# Side-chain substitutions in a minibinder against a zinicin-like metallopeptidase

The target is a zinicin-like metallopeptidase from Bacillota.

Target sequence: MAKPTFDEFAAMLDQAVDSIPPHFLRDLTGGFNLQQNKKCEDDYYILGEYIEDSMLGCFIVFYYGSFVALLEDESVDCWKAEIIDTVLHEIQHHLESLAGQEDLAKREIEELAKALKS

Starting binder sequence: NISSHHYKREVDGLEPDINVKISFLVVYYRGPDGEPEYKFVRLSGEEFQEFVEFIKEFRKEFKALSKKERQELYSKLAVKFLRRKGFIQ

Structure prediction before any mutation:
Amino acid sequence: MAKPTFDEFAAMLDQAVDSIPPHFLRDLTGGFNLQQNKKCEDDYYILGEYIEDSMLGCFIVFYYGSFVALLEDESVDCWKAEIIDTVLHEIQHHLESLAGQEDLAKREIEELAKALKS
Amino acid sequence: NISSHHYKREVDGLEPDINVKISFLVVYYRGPDGEPEYKFVRLSGEEFQEFVEFIKEFRKEFKALSKKERQELYSKLAVKFLRRKGFIQ
């Protein structure tokens, strides 16, 4: 399978985000930012980050180059699965920050993940 | 399988990032009929840089505020910017 281009990656991410019920994205004011580059730390590729900035607010960044490095020529379904997993993980950080309760946020994300995978 | 990581990171102040090529802003606002609206707004990298520069004009105001007040100010400014640019009504 040919790897997705950056534009195809952006389209898949757009679809993944559209599948998220809006209340999970409450106060995510800086939204989702897509970068073309790869990001590495130690022995790991960084797929996404949840950021709290004093001015831009709360937002999520995705690194297309890191997805390329991790997934290479994996199937489109594998790319979509990794994208939604990354989206949900970063949203979990957001919910933890909003609620101040990690257990509730994790439970809500687990239920959403089950619904999206069915 | 090479391990992947997802991080949470806090920063103080805006950090320009020339590598942002697409941004999807999440906006909650009151529409013309007074009803709450929800919208994803797609910005190009250039439009995102314009947005960042707009927000930077209010750096002094942000410094005077608590975290909650900063979130409220950001939301008002984001809506103002998006309306000015014609992305929302």

All structures and binding effects described here are inferred by computation, not observed in experiments.

## The binder's N-terminal loop and first strand

In the first trial, incorporating L14D is predicted not to alter affinity, so the starting design remains the parent, the best design so far on which each trial is built. Binder L14 lies in the long N-terminal loop, against target M55 and L56. Aspartate finds no lasting partner, which suggests that this hydrophobic contact contributes little.

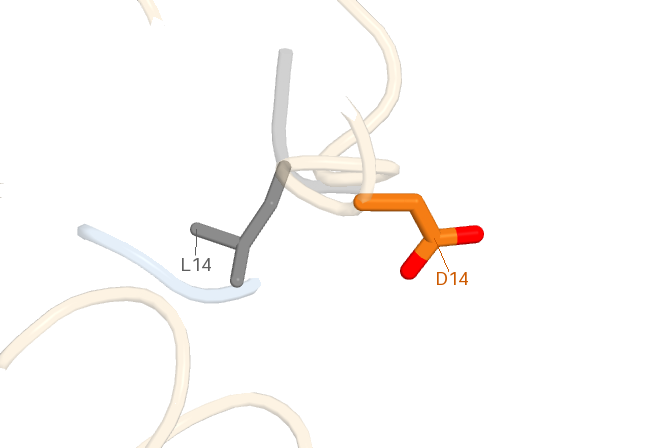
L14D, with the old binder laid onto the new pose, the old side chain gray and the new one orange; target residues, blue in close-ups, are too distant to appear here. Only one of the repeated predictions is pictured each time, with dashes for its possible hydrogen bonds; the text goes by what most predictions agree on, which may be fewer bonds.

If the binder undergoes Y28F, its complex with the target is expected to form more readily, and this variant becomes the parent. On the binder's first strand, Y28 hydrogen-bonds to the backbone of target P22. Phenylalanine gives up that bond and settles against target P22, L25 and R26, while binder H6 loses contact with target L47. The site seems to reward a well-seated apolar ring more than a hydroxyl.

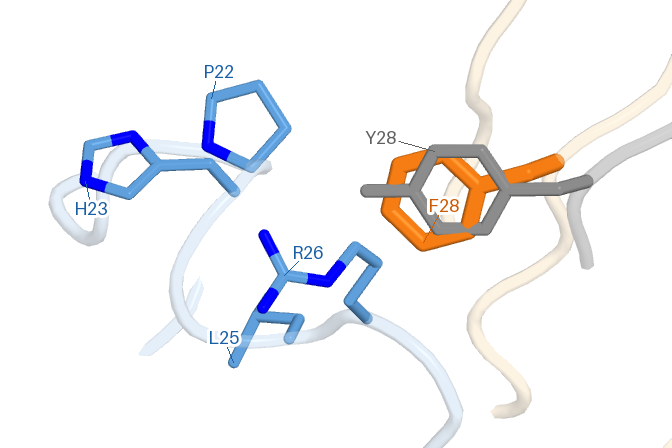
Y28F with target P22, H23, L25 and R26.

Against the target, the variant with N1S and E10I is predicted to perform on par with the parent, and neither substitution is kept. The binder's first residue has no stable contact in either form. Further along the loop, isoleucine rests against target E52, which glutamate only grazed. Removing a like charge looks attractive, but the two acids may have been too loosely associated to repel much.

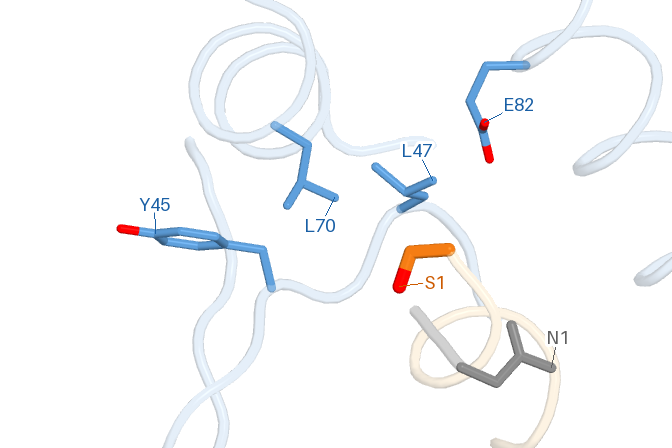
N1S with target Y45, L47, L70 and E82, the old binder laid onto the new pose.

## The helices and strands around target T29 and M55

The combination of K56H and Q71N is expected to leave binding as is, and the parent stands. In the binder's first helix, histidine makes fuller contact with target M55 than lysine did, to no evident benefit. In the second helix, both amides at position 71 only skim target D27, T29 and C58.

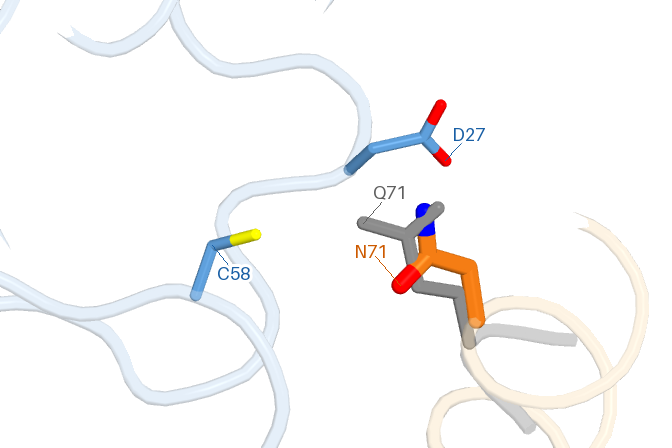
Q71N with target D27 and C58.

The next trial examines V26P together with Y74L, and the computed result is a large gain in binding over the parent. Both are carried forward. On the first strand, V26 lay against target L25 and L28, whereas proline meets target T29 and G31. In the second helix, Y74 touched target T29, G30, M55 and L56 and hydrogen-bonded to the T29 backbone; leucine retains just the packing against T29 and L56.

Elsewhere, binder H5 gains backbone hydrogen bonds to target Y45 and L47, binder K8 reaches target H93, and binder F28 lifts away from target P22 and L25. A compact leucine and a backbone restrained by proline may let the whole binder seat differently, but the trial cannot separate their contributions.

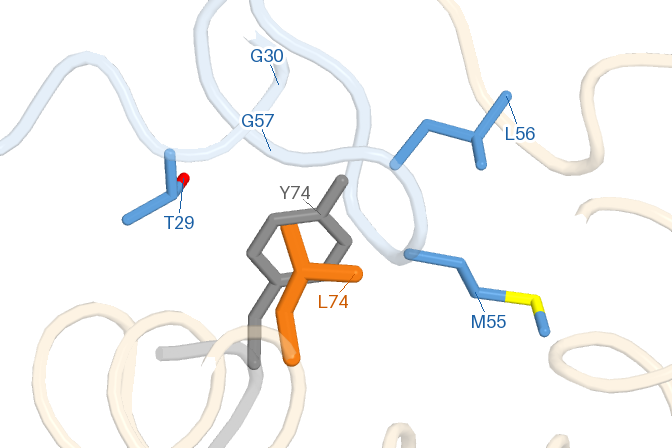
Y74L with target T29, G30, M55, L56 and G57.

## Along the target's strands and the helix bearing V17

When introduced together, V11Q and N19G have no predicted effect on binding and are left behind. Binder V11 pairs its backbone with target E52 and touches target D53. Glutamine preserves both interactions and adds contact with target I51, a hydrogen bond to D53 and a backbone bond to S54. Glycine largely gives up the contacts of binder N19 with target Q35 and N37, and binder F28 loses target T29. These changes may cancel, or each may matter little.

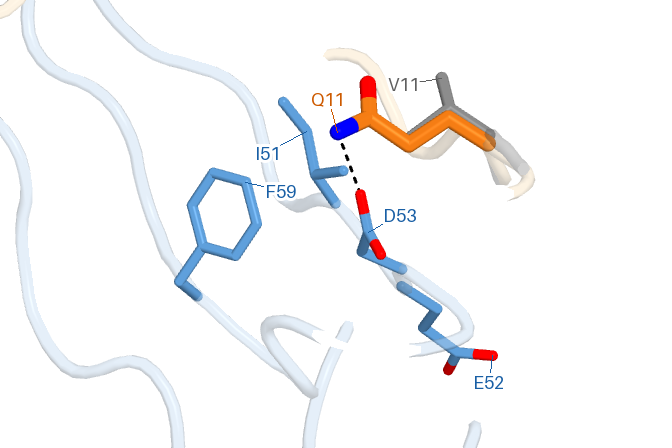
V11Q with target I51, E52, D53 and F59.

Incorporating K67S leaves the modelled affinity unaltered, so the parent keeps its lysine. From the second helix, K67 forms a salt bridge with target E52, while serine holds on to nothing. Binder S3 and H5 also lose backbone bonds to the target. The bridge appears dispensable, perhaps because water competes well for both charges.

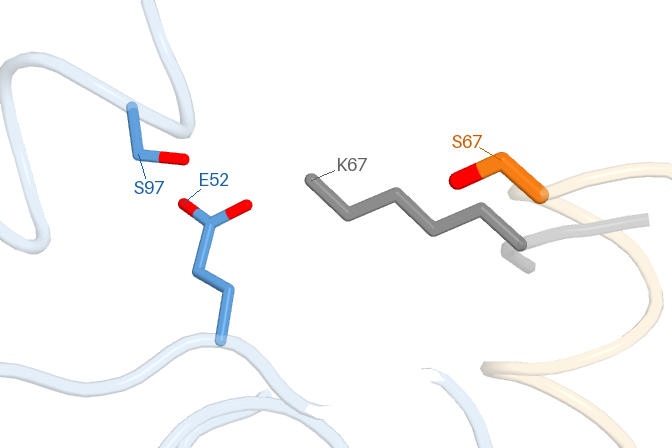
K67S with target E52 and S97.

With F40L, the complex is predicted to form more readily, and this variant takes over as parent. On the binder's second strand, F40 spanned target V17, L25 and F32; leucine retains only V17. Meanwhile binder F24 gains target L13, and binder V11 and G13 make new backbone hydrogen bonds to target S54 and D53, respectively. Binder S3 and H5 lose backbone bonds near the N-terminus. The smaller side chain plausibly gives the rest of the interface room to settle.

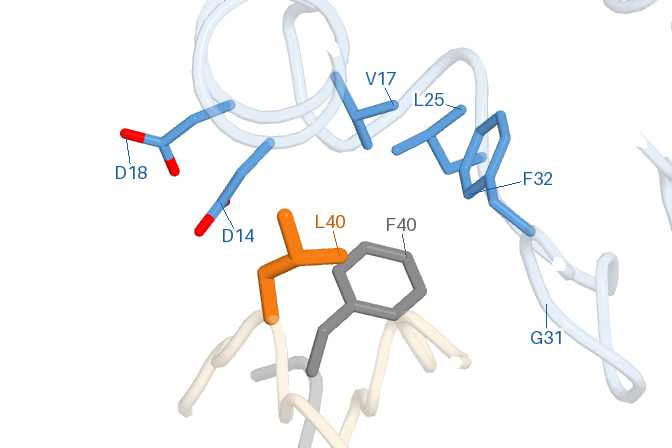
F40L with target D14, V17, D18, L25, G31 and F32.

The N19D variant performs on par with the parent in the predictions and is not retained. In the binder's loop, asparagine rests on target Q35, whereas aspartate only brushes Q35 and L34. Binder I22 also loses target F6. The added charge finds no complementary partner, but neither does it carry an apparent cost.

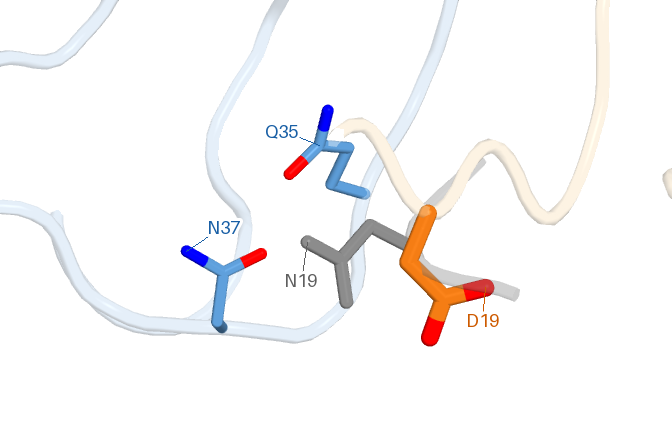
N19D with target Q35 and N37.

Pairing D12E with N19D is expected to leave binding unchanged, and the parent stays. Binder D12 hydrogen-bonds to target S54, and the longer glutamate keeps only a glancing contact. Aspartate at position 19 behaves as before. Since N19D alone is neutral, the lost hydrogen bond is probably worth little.

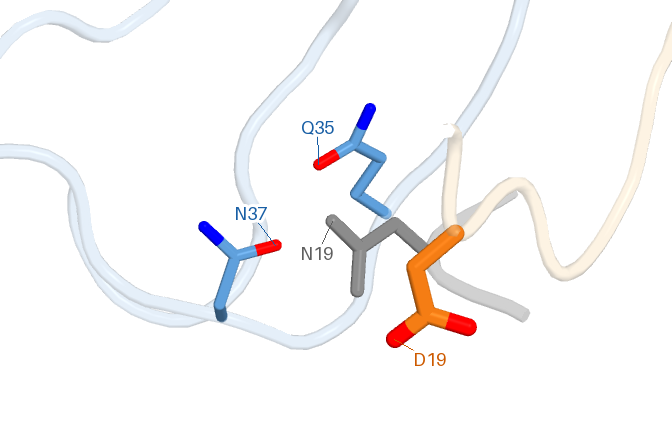
N19D in the double variant, with target Q35 and N37.

## The helical face and the neighboring loop

For the variant carrying F62L and Q71A, the predicted result is a gain in binding, and both substitutions enter the parent. In the first helix, leucine nestles against target M55, which F62 scarcely reached. In the second, Q71 hovered near target D27, T29, C58 and L98, whereas alanine sits directly on D27. Binder R70 also gains contact with target S54 and a hydrogen bond to its backbone. Trimming the side chains may bring the helices closer to the target, although neither substitution can be credited alone.

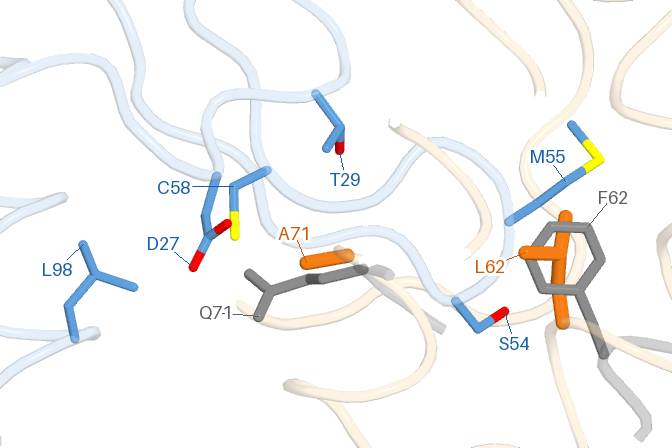
Q71A and F62L with target D27, T29, S54, M55, C58 and L98.

When introduced into this binder, F48R has no computed effect on binding and is set aside. In the first helix, the ring of F48 leans on target N33, and arginine hydrogen-bonds to that residue instead. Binder H5 loses target Y44, and binder I55 loses target M55. The target's amide seems to accept either an aromatic or a polar neighbor.

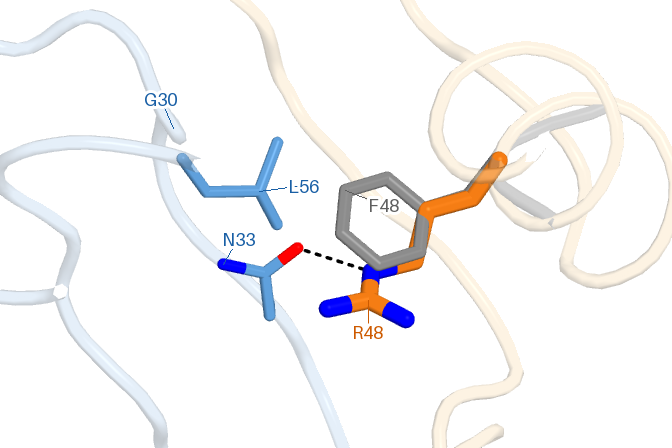
F48R with target G30, N33 and L56.

Incorporating N19G alone is not expected to alter affinity, and the parent is unchanged. Without a side chain, the position only skirts target L34, Q35 and Q36, and binder L14 slips off target D53. Together with the aspartate result, this argues that the contact between binder N19 and target Q35 is optional.

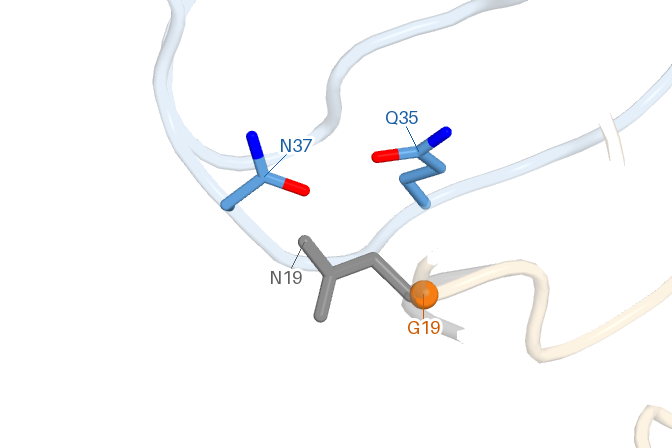
N19G with target Q35 and N37.

If the binder undergoes L14I, the complex is predicted to form just as readily, so leucine stays. In the current parent, L14 lies against target D53 and F59. Isoleucine, which branches nearer the backbone, makes only marginal contact with target D53, M55 and L56, and binder V52 loses target L56. As with L14D, loosening this loop position appears to cost nothing.

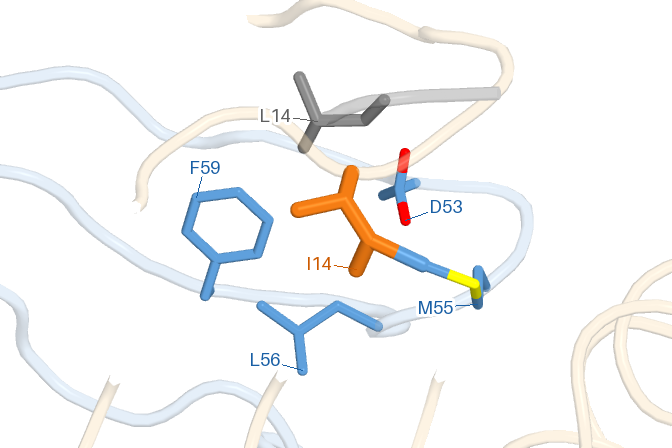
L14I with target D53, M55, L56 and F59.

Against the target, the variant with A71H and L74V is modelled as level with the parent and is not adopted. Histidine keeps the contact with target D27 and adds C58, while valine touches the same target T29 and L56 as leucine. Binder S3 and V52 lose target Y44 and L56, respectively. In this pairing at least, position 71 need not be tiny, and position 74 accepts a shorter aliphatic group.

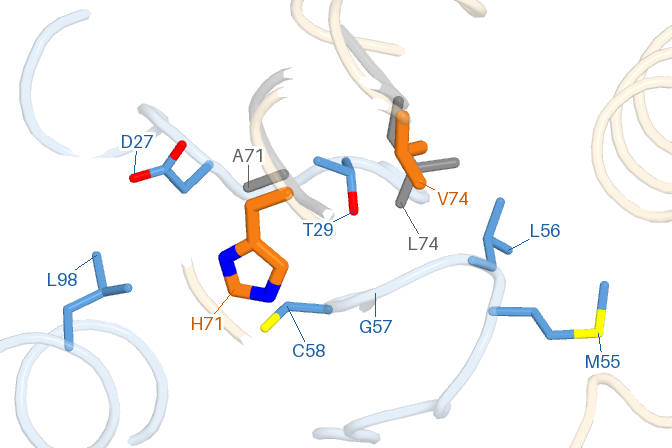
L74V and A71H with target D27, T29, M55, L56, G57, C58 and L98.

## The N-terminal segment and the surroundings of target N33

S4A is expected to leave binding as it is, and serine remains. Near the binder's N-terminus, S4 rests on target L47, while alanine only grazes target Y45 and L47. Neither the hydroxyl nor this small contact seems important.

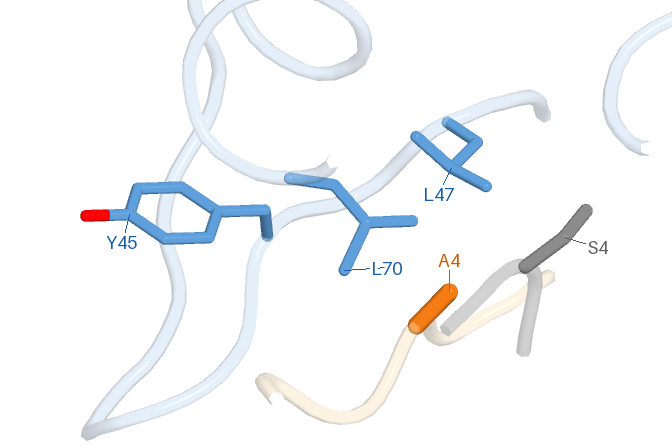
S4A with target Y45, L47 and L70, the old binder laid onto the new pose.

For S23H, the computed result is a loss of binding relative to the parent, which therefore keeps serine. Binder S23 sits on the first strand, between residues whose backbones pair with target L34 and F32, and it hydrogen-bonds to target N33. Histidine also bonds to N33, adds a bond to the backbone of target G30 and presses on target G31. Binder V20 gains target Q35.

However, binder F48 loses target N33, binder I55 loses target M55, and binder S3 loses target Y44. The imidazole may crowd the junction of strand, helix and target. That is only an inference, since similar contacts disappear harmlessly in other trials.

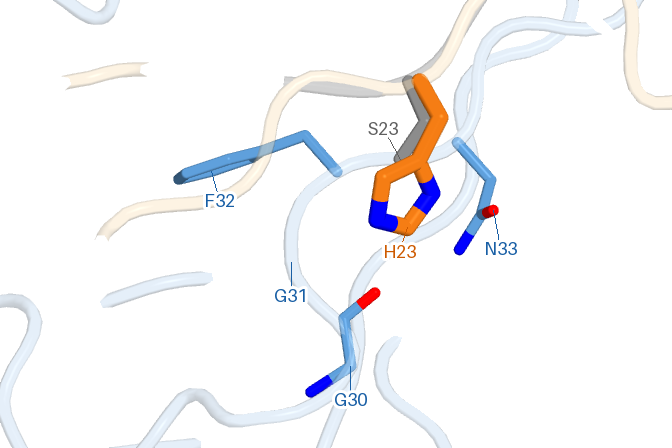
S23H with target G30, G31, F32 and N33.

Introducing Y7L has no predicted effect on binding, and it is not carried forward. In the parent's loop, Y7 is only loosely near target Y50 and H93. Leucine lies against target I46 and E49 and forms backbone bonds with target G48 and Y50. Binder S3, H5 and K8 regain contacts too, while binder F24 loses target L13. The contacts do not explain why so much extra pairing brings no advantage.

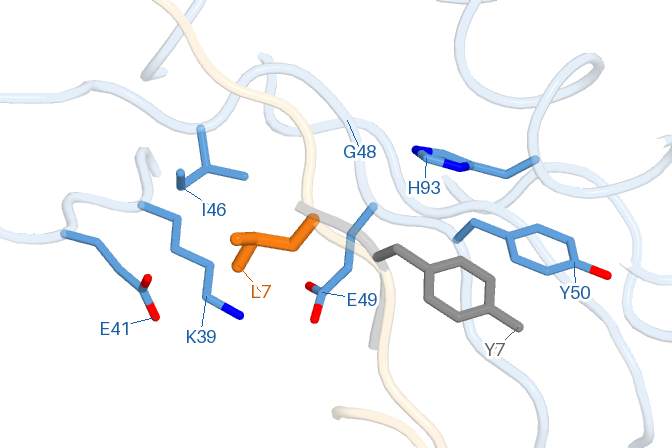
Y7L with target K39, E41, I46, G48, E49, Y50 and H93.

Incorporating R9K with F48N is predicted not to change affinity, and neither is kept. Binder R9 only brushed target E52; lysine pairs its backbone with target Y50 and E52 but brings its positive charge near target K39. Asparagine at position 48 largely lets go of target N33. Binder S23 and P26 gain contacts while S3, L14 and I22 each lose one, so these shifts may offset one another.

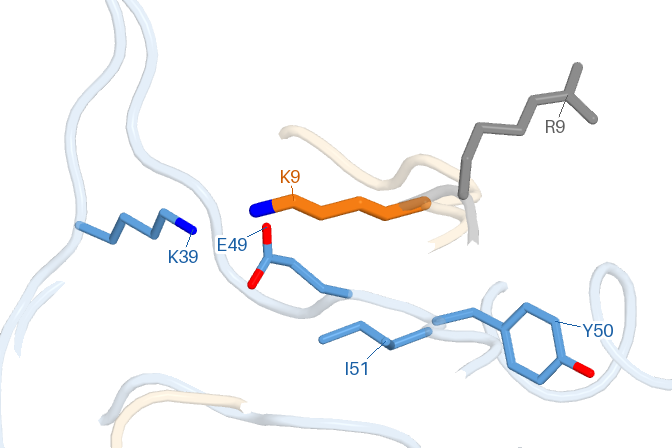
R9K with target K39, E49, Y50 and I51.

## The interface as a whole

The best design of the series carries V26P, Y28F, F40L, F62L, Q71A and Y74L. It is predicted to bind far better than the start, and its interface is modelled with confidence.

Final binder sequence: NISSHHYKREVDGLEPDINVKISFLPVFYRGPDGEPEYKLVRLSGEEFQEFVEFIKEFRKELKALSKKERAELLSKLAVKFLRRKGFIQ

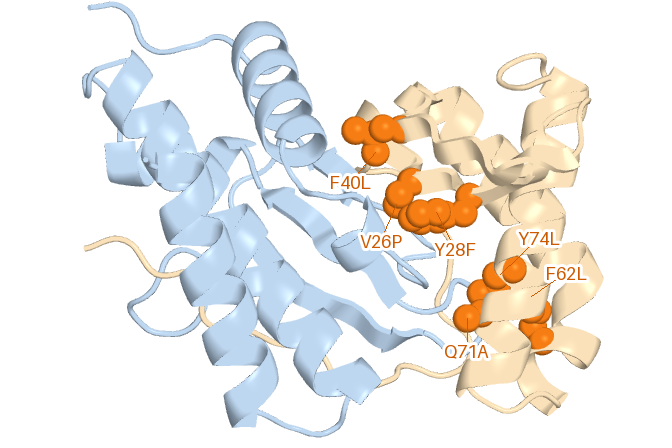
The whole final complex, with the target pale blue, the binder pale orange and the side chains that differ from the start as orange spheres.

The predictions favor a paired strand flanked by apolar side chains. Binder K21, I22 and F24, none of which was varied, make backbone bonds with target L34 and F32. Among them, position 23 does better as a small serine than as histidine. Position 28 prefers phenylalanine to tyrosine against target P22, L25 and R26, and position 40 prefers leucine to phenylalanine against target V17. Binder P26, favored jointly with L74, rests on target L25, L28 and F32 in the final model.

On the helical face, the favored design covers target M55 and L56 with binder F51, V52, I55, L62 and L74, and places binder A71 against target D27. Aliphatic side chains appear preferable to aromatic ones at positions 62 and 74, though that evidence comes from paired substitutions.

The substitutions tried in the N-terminal loop and at binder positions 48, 56 and 67 make little predicted difference. The models argue for avoiding bulk at position 23 and a large ring at position 40, and for caution in adding hydrogen bonds for their own sake, since this target seems to respond more to how well a side chain fits than to how many residues it touches.